Interviewer: The target is a DUF167 domain-containing protein from Paracoccaceae: MSTPELSADALRAHVDDAGRLAVKVTPGAKRTAVTEDAQGVRVFVRAAPDKGKANAAVRALLAERLGIARSCIRLIRGETARSKVFAIEE

The starting nanobody, numbered sequentially along its chain, is: QVQLVESGGRLVQTGGSLRLSCAASGDISSFGVMGWFRQAPGKEREFVAAIRIKSGTTYYADSVAGRFTISRDNAKNTVALQMNSLKPEDTAIYYCAALDRGSLESGYNYWGQGTQVTVSS

This is the structural model for those sequences.
């Protein structure tokens, strides 16, 4: 039984008052998902861990799950790391 | 340094109501978001509700929307969760948590020890 994905409201509740959303990314995954565990928000993308591919996929997925345009999401930390921080501007 | 202490968990019957409270050490306005999570045996912890301390904006999991209400009391330095129309699937340990402003870590930064809510059929 897989972990249920976060709803838009649940995901929004992880955005702090500075508009930042911190996640941990698993690139090259067998599924596309946004979930939560004891360590926080987890993002799974099929895109390879190649530099820009995974980051673009994560940005697109988060925009989709938040119901906002990709232009409202910008990677601000963790360009080459699994722990990433995105700025969210709605 | 920050301590969150939950209270109010107990056994209730299906259809009943229960109010949980979370007391924080220090001024809750120093946090951006406070909320409630729950974990049933054998399941992952899940989001229940949250409130942005300054704006009062609230967020609810789909499973509790319309039945639960999160609120803040700045004078008492507490956050509360009013739970109505309780169902057996609401049975879980309920945790108070806070998300620090400007946090770079995934997930909420501070957690209480939890309070047990049991809903009997």
């Amino acid at each position: 039984m897989s972990t249920p994905e976060l709803s838009a409201d649940a995901l929004r509740a992880h955005v702090d008052d500075a508009g930042r959303l911190a996640v941990k990314v698993t690139p090259g995954a067998k599924r596309t998902a946004v979930t939560e565990d004891a360590q926080g928000v987890r993002v799974f993308v099929r895109a390879a861990p190649d530099k820009g591919k995974a980051n673009a996929a994560v940005r697109a997925l988060l925009a989709e799950r938040l119901g906002i345009a990709r232009s409202c999401i910008r990677l601000i930390r963790g360009e080459t790391a699994r722990s990433k921080v995105f700025a969210i501007e709605e | 340094q920050v301590q969150l202490v939950e209270s109010g968990g107990r056994l209730v019957q299906t259809g009943g109501s229960l109010r949980l409270s979370c007391a924080a050490s220090g001024d809750i306005s120093s946090f951006g978001v406070m909320g409630w999570f729950r974990q049933a045996p054998g399941k992952e912890r899940e989001f229940v509700a949250a409130i942005r301390i300054k704006s009062g904006t609230t967020y609810y999991a789909d499973s509790v929307a319309g039945r639960f209400t999160i609120s803040r009391d700045n004078a008492k330095n507490t956050v509360a969760l009013q739970m109505n129309s309780l169902k057996p699937e609401d049975t879980a340990i309920y945790y108070c948590a806070a998300l620090d402003r400007g946090s770079l870590e995934s997930g909420y930064n501070y957690w209480g020890q939890g309070t047990q809510v049991t809903v009997s059929s």

Designer: Every structure and binding outcome here is computed, not measured.

Interviewer: In the first round, does Gly32Tyr/Gly102Glu give stronger binding than the starting design?

Designer: No, predicted binding weakens sharply. Originally, the binder's Gly32 in CDR1 grazes the target's Asp17, and Gly102 in CDR3 makes a backbone hydrogen bond to the target's Asp16. The variant has no reliable pose. Added bulk or charge could be responsible, but the two mutations can't be separated.

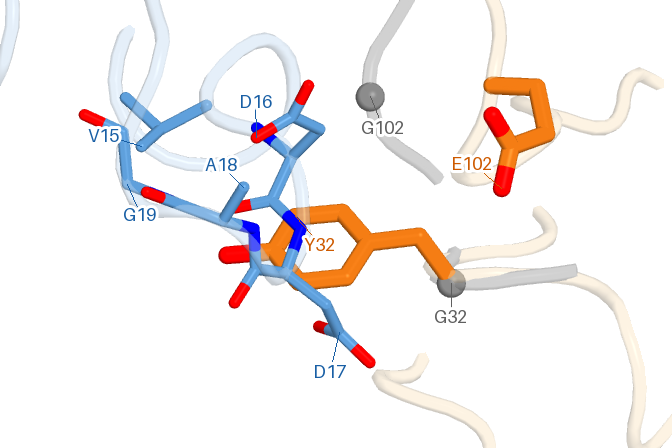
Gly32Tyr/Gly102Glu is laid onto the earlier pose near target Asp16 and Asp17, with old side chains gray, new ones orange and target residues blue. Each close-up shows one of several predicted models, with close polar atoms joined by dashes; the text counts only contacts that most of the models share.

Interviewer: Does the Tyr59Phe variant bind more or less avidly?

Designer: Much less avidly, by prediction. Tyr59, in CDR2, rests against Asp9, Arg12 and Ala13 in and around a target helix. Phenylalanine loses the Ala13 contact. Elsewhere, binder Arg45 loses its hydrogen bond to target Ala38, and binder Arg52 its salt bridge to target Asp17, so removing the hydroxyl may shift how the whole nanobody sits.

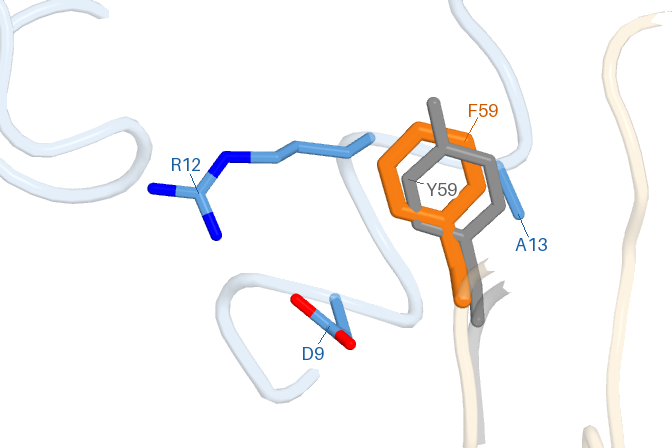
Tyr59Phe is shown with target Asp9, Arg12 and Ala13.

Interviewer: What would you expect Tyr59Arg/Leu104Ala to do to binding?

Designer: Probably weaken it greatly. The pair replaces the ring lying on the helix and shortens CDR3's Leu104, which leans on the target's strand residues Arg77 and Val85. No dependable complex emerges, and either loss of packing might explain that.

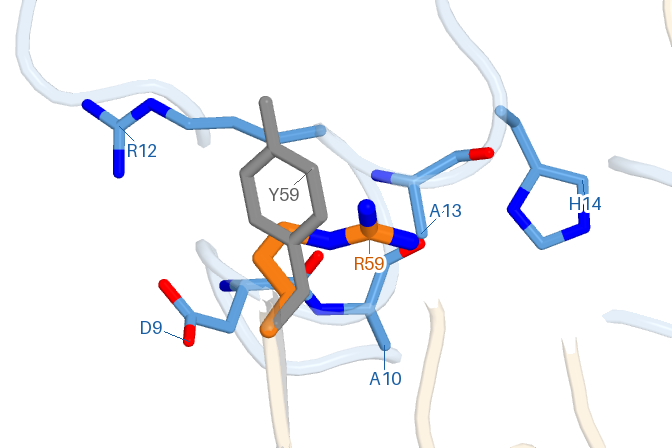
Tyr59Arg is placed on the earlier pose beside target Asp9, Arg12 and Ala13.

Interviewer: Give me a call on Leu99Phe: keep, cut or indifferent?

Designer: Cut; modelled binding is far worse. Leu99 in CDR3 nestles against the target's His14 and Asp16. With phenylalanine, the binder can't be placed with confidence. Both side chains are hydrophobic, so I suspect the larger, flat ring is the wrong shape.

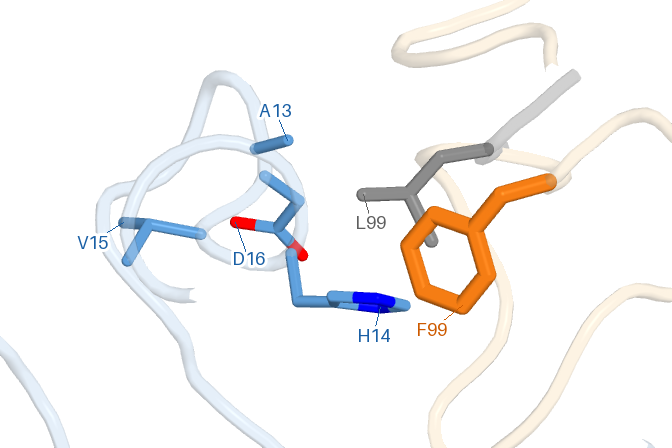
Leu99Phe is shown with target His14 and Asp16.

Interviewer: What would you expect from Gly32Leu?

Designer: Expect much weaker binding. Glycine only brushes the target's Asp17, yet leucine leaves the pose uncertain. There may be little room beside that loop, or CDR1 may need a backbone conformation that glycine adopts easily.

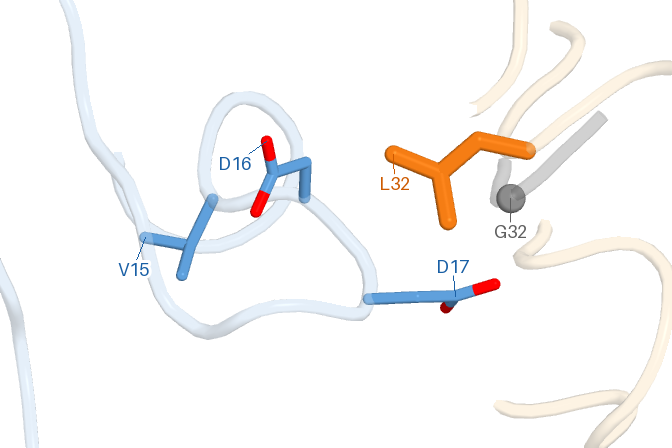
Gly32Leu is shown near target Val15, Asp16 and Asp17.

Interviewer: Does Phe31Leu/Glu105Ser bring about stronger binding?

Designer: Yes, stronger binding is predicted, and this becomes the working design. Position 31 in CDR1 has no steady target contact with either residue, and position 105 in CDR3 just skims the target's Ala22 before and after. Meanwhile binder Arg101 gains packing on target Ala18, and binder Leu104 leaves target Val85. CDR3 may be settling differently, but the contacts don't explain the gain or say which mutation earns it.

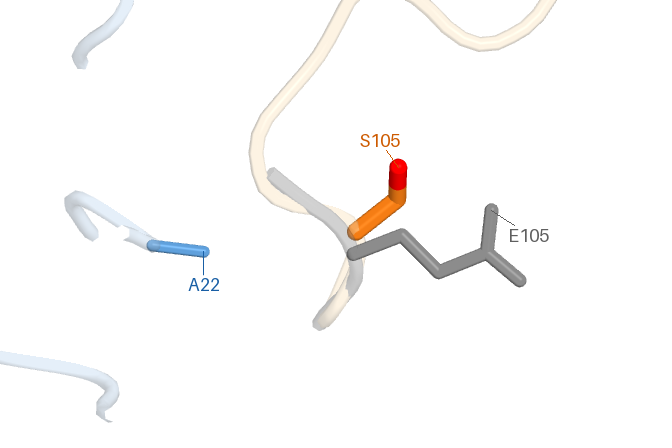
Glu105Ser is shown beside target Ala22.

Interviewer: With those mutations carried forward, does Tyr108Phe bind more or less avidly?

Designer: Far less avidly, in the prediction. Tyr108 in CDR3 lies against the target's Ala13 and His14 and hydrogen-bonds to the Ala13 backbone. Phenylalanine lacks the hydroxyl and keeps only the His14 contact, which suggests that the bond anchors the ring to the helix.

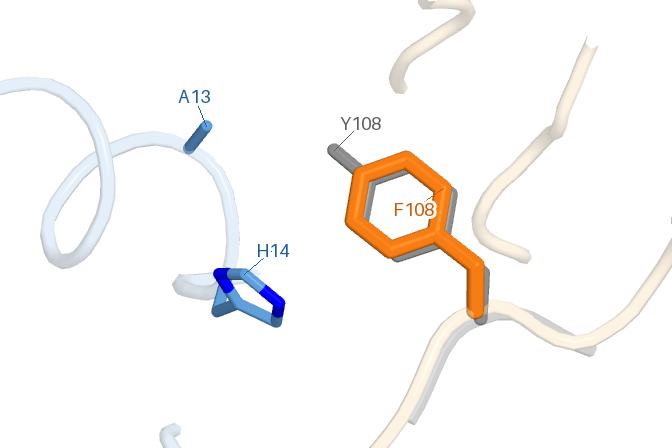
Tyr108Phe is shown with target Ala13 and His14.

Interviewer: And what should Thr58Met/Tyr108Phe do?

Designer: Probably weaken binding a great deal. Position 58 in CDR2 hardly reaches the target's Asp9 as either threonine or methionine. This time Phe108 contacts both Ala13 and His14 on the target, but the hydrogen bond is still missing. That shared loss points to the hydroxyl in both Phe108 variants.

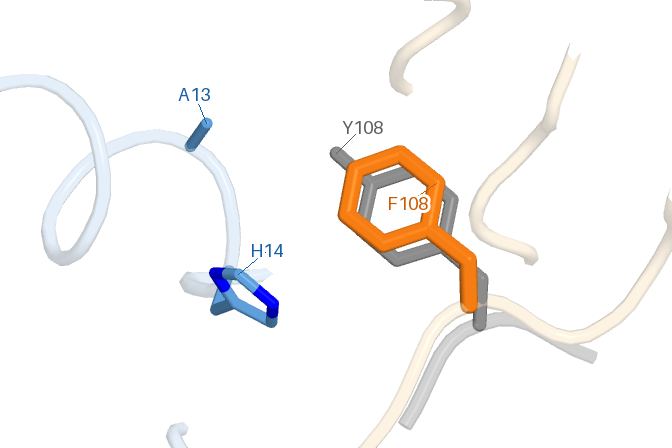
Tyr108Phe, from the double mutant, is drawn with target Ala13 and His14.

Interviewer: Keep, cut or indifferent on Gly32Lys?

Designer: Cut; computed binding falls steeply. A positive side chain might seem suited to the target's Asp17, which glycine scarcely meets, but no trustworthy pose results. As with leucine, space or backbone shape seems to be the obstacle.

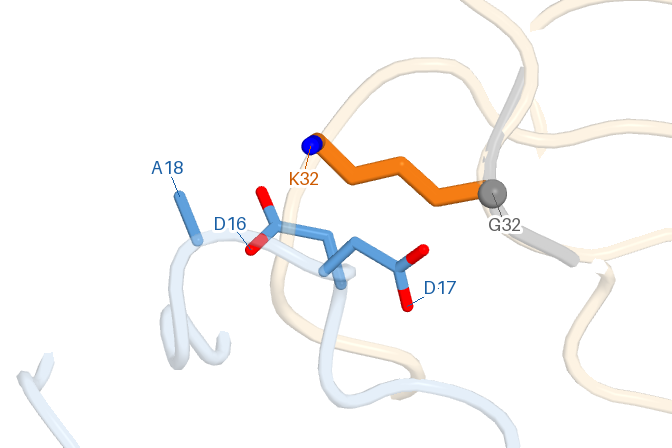
Gly32Lys is laid onto the earlier pose near target Asp16, Asp17 and Ala18.

Interviewer: What would you expect if Leu99Lys were applied?

Designer: Expect far weaker binding. Leucine's contacts with the target's His14 and Asp16 give way to an unresolved pose, despite the chance to pair with that aspartate. Taken with phenylalanine, this suggests the site prefers leucine's compact, branched hydrophobic shape.

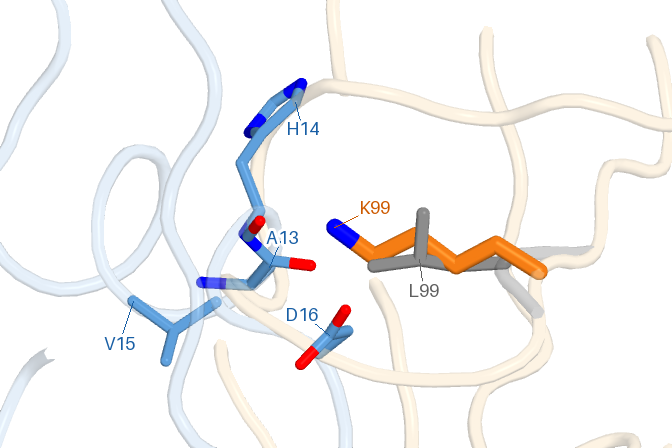
Leu99Lys is placed on the earlier pose with target His14 and Asp16.

Interviewer: Does Tyr59Arg/Ser105Thr bind more strongly than the working design?

Designer: No, predicted binding drops heavily, with no credible pose. Ser105 makes only glancing contact with the target's Ala22, whereas Tyr59 covers its Asp9, Arg12 and Ala13. Arg59 is the likelier cause, since it recurs from an earlier poor variant and would bring positive charge near target Arg12, but it never appears alone.

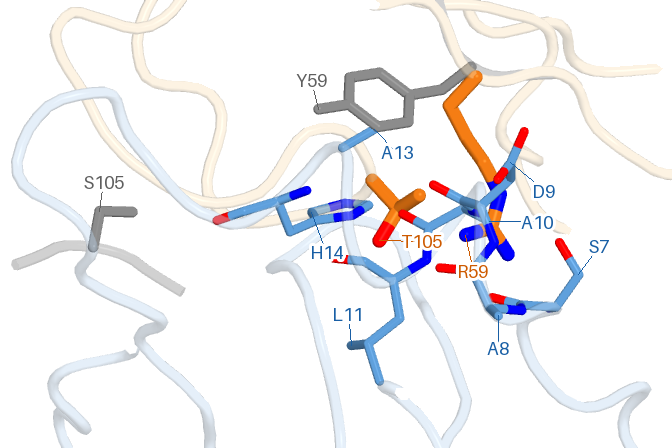
Tyr59Arg/Ser105Thr is laid onto the earlier pose, with target Asp9, Ala10, Ala13 and His14 drawn.

Interviewer: Is Arg52Val a more or less avid binder?

Designer: Much less avid, as modelled. Arg52 in CDR2 hydrogen-bonds to the backbone of the target's Arg12 and Val15 and forms a salt bridge with its Asp17. Valine's short, nonpolar side chain can do none of this, which plausibly explains why no firm pose is found.

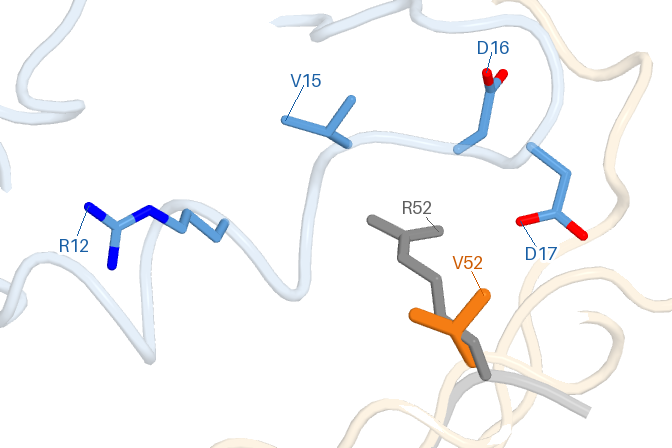
Arg52Val is placed on the earlier pose near target Arg12, Val15 and Asp17.

Interviewer: What would Ser106Tyr/Gly107Val do to the strength of binding?

Designer: Probably reduce it severely. In CDR3, Ser106 tucks against the target's Ala22 and Val23 and hydrogen-bonds with its Gln39, Val41 and Arg42, while Gly107 lightly touches target Gln39 and Gly40. The variant's placement is unreliable. Larger residues may not fit this close approach, though I can't blame either individually.

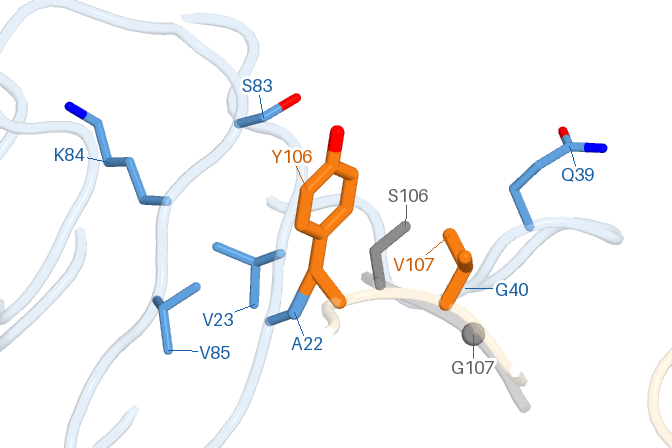
Ser106Tyr/Gly107Val is shown with target Ala22, Val23, Gln39 and Gly40.

Interviewer: What's your call on Gly32Ser/Arg101Phe?

Designer: Cut; predicted binding is much poorer. Ser32 now presses on the target's Asp16 and Asp17, and Phe101 in CDR3 contacts target Asp17 and Ala18 as arginine did. However, binder Ser103 loses its backbone hydrogen bond to target Asp16. Serine may nudge the loops, or the acidic patch may miss arginine's charge. Either way, extra contact doesn't guarantee a better design.

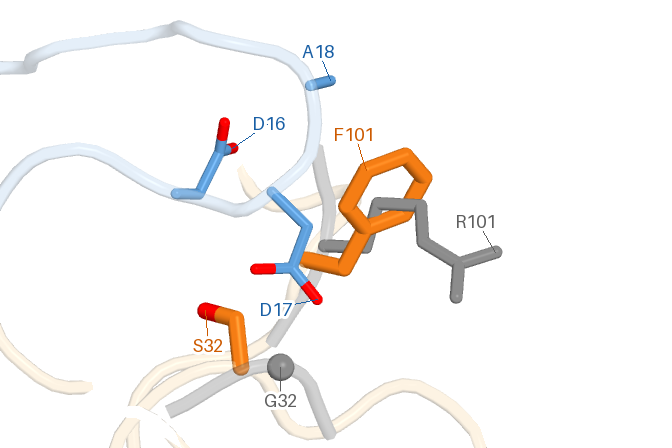
Arg101Phe and Gly32Ser are shown with target Asp16, Asp17 and Ala18.

Interviewer: What would you expect from Arg52Phe/Ser105Tyr?

Designer: Expect a large loss of binding. There is no convincing pose. Ser105 has little contact with the target's Ala22 to lose, but phenylalanine can't supply Arg52's hydrogen bonds or salt bridge. Given the valine result, that alone could be enough, though Tyr105 may contribute.

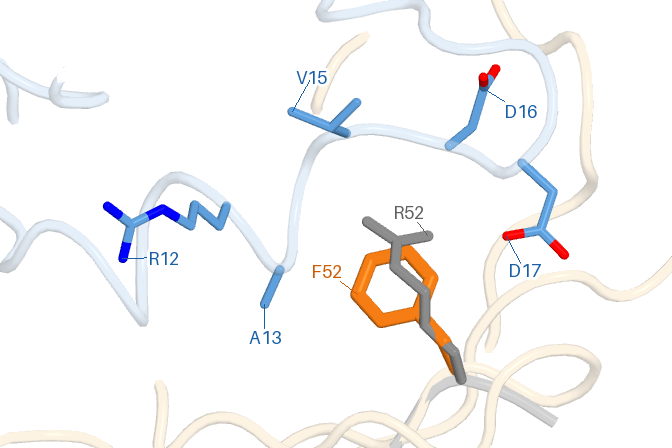
Arg52Phe is laid onto the earlier pose beside target Arg12, Val15 and Asp17.

Interviewer: Does Gly102Asp bring about stronger binding?

Designer: Yes, predicted binding improves, and it joins the working design. Glycine's backbone hydrogen bond to the target's Asp16 gives way to a salt bridge with target Arg20, although the new carboxylate sits near Asp16's like charge. Binder Arg101 gains a backbone hydrogen bond with target Asp17 and leaves Ala18. Binder Leu104 moves from target Arg77 to Arg20 and Val85, and binder Leu99 lets go of target Asp16. The salt bridge and resettled loop appear to outweigh the repulsion. The first round's poor result with glutamate here may therefore owe more to Tyr32, or to glutamate's extra length.

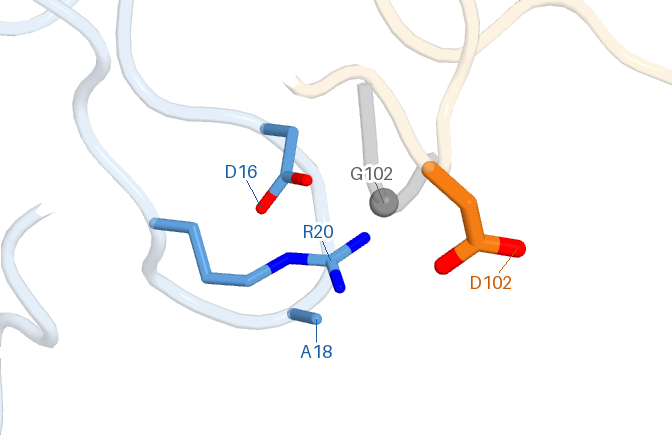
Gly102Asp is shown with target Asp16, Ala18 and Arg20.

Interviewer: Against that working design, does Ser106Phe/Gly107Gln bind more or less avidly?

Designer: Far less avidly, by computation. Phe106 still meets the target's Ala22 and Val23 and adds its Ser83, but serine's hydrogen bonds to target Gln39 and Val41 disappear. Gln107 merely rests on Gln39, where glycine made a backbone-to-backbone hydrogen bond. Added packing seems a poor exchange for those bonds.

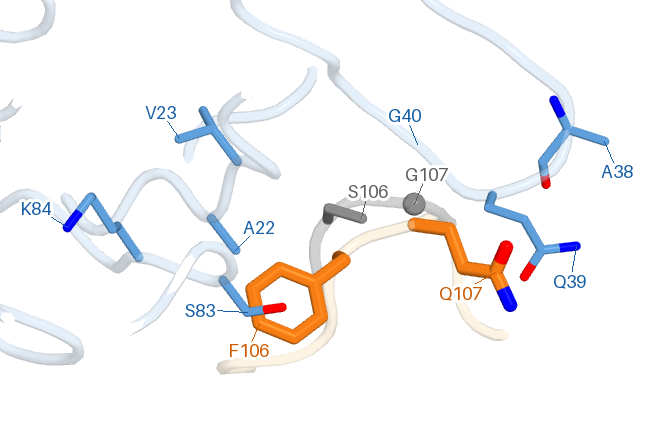
Ser106Phe/Gly107Gln is shown with target Ala22, Val23, Gln39 and Ser83.

Interviewer: What do you expect Arg52Met/Leu99Thr to do?

Designer: Probably weaken binding drastically. Methionine has length but lacks arginine's charge and hydrogen-bond donors, and threonine offers less hydrophobic surface than leucine to the target's His14. The pose is undetermined. Both positions have proved sensitive, so either mutation could be responsible.

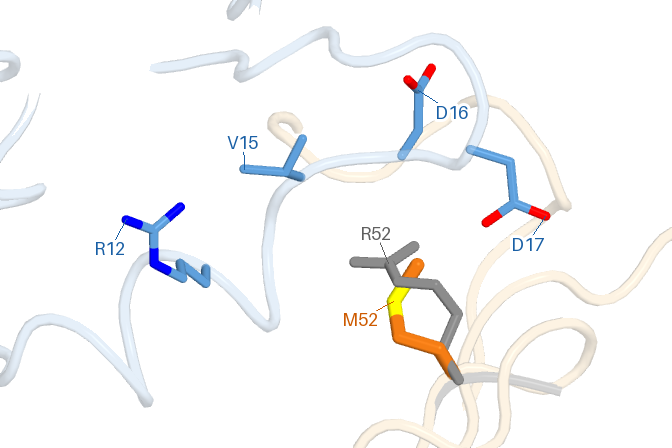
Arg52Met is placed on the earlier pose near target Arg12, Val15 and Asp17.

Interviewer: Which design comes out best overall?

Designer: The one carrying Phe31Leu/Gly102Asp/Glu105Ser, which has a confidently modelled interface and is predicted to bind better than the start: QVQLVESGGRLVQTGGSLRLSCAASGDISSLGVMGWFRQAPGKEREFVAAIRIKSGTTYYADSVAGRFTISRDNAKNTVALQMNSLKPEDTAIYYCAALDRDSLSSGYNYWGQGTQVTVSS

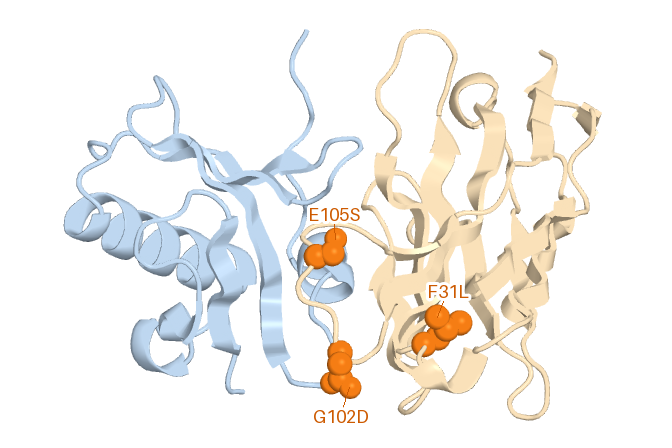
The whole final complex is shown with the target pale blue, the binder pale orange and the side chains that differ from the start as orange spheres.

Interviewer: So what does this target want from a binder?

Designer: The predictions favor tyrosines at binder positions 59 and 108, hydroxyls included, and leucine at 99, together covering the target's helical stretch from Asp9 to His14. The binder's framework supports them, with Phe47 on target Ala10 and Ala13, Phe37 on target Glu36, and the Tyr60 backbone bonded to target Asp9. Binder position 52 needs arginine's reach and charge to tie together the target's Arg12, Val15 and Asp17.

Along CDR3, the models favor aspartate at 102 facing target Arg20, with Leu104 on target Arg20 and Val85. Backbone hydrogen bonds from binder Arg101 and Ser103 hold the target's acidic loop, while small residues, Ser106 and Gly107, bond with its backbone around Gln39 and Val41. Leu31 and Ser105 are favored as a pair, for reasons that remain unclear.

The predictions argue against adding a side chain at binder position 32, putting bulk at 106 and 107 together, placing an aromatic or charged residue at 99, and trading the hydrogen bonds of Arg52 or Tyr108 for hydrophobic surface.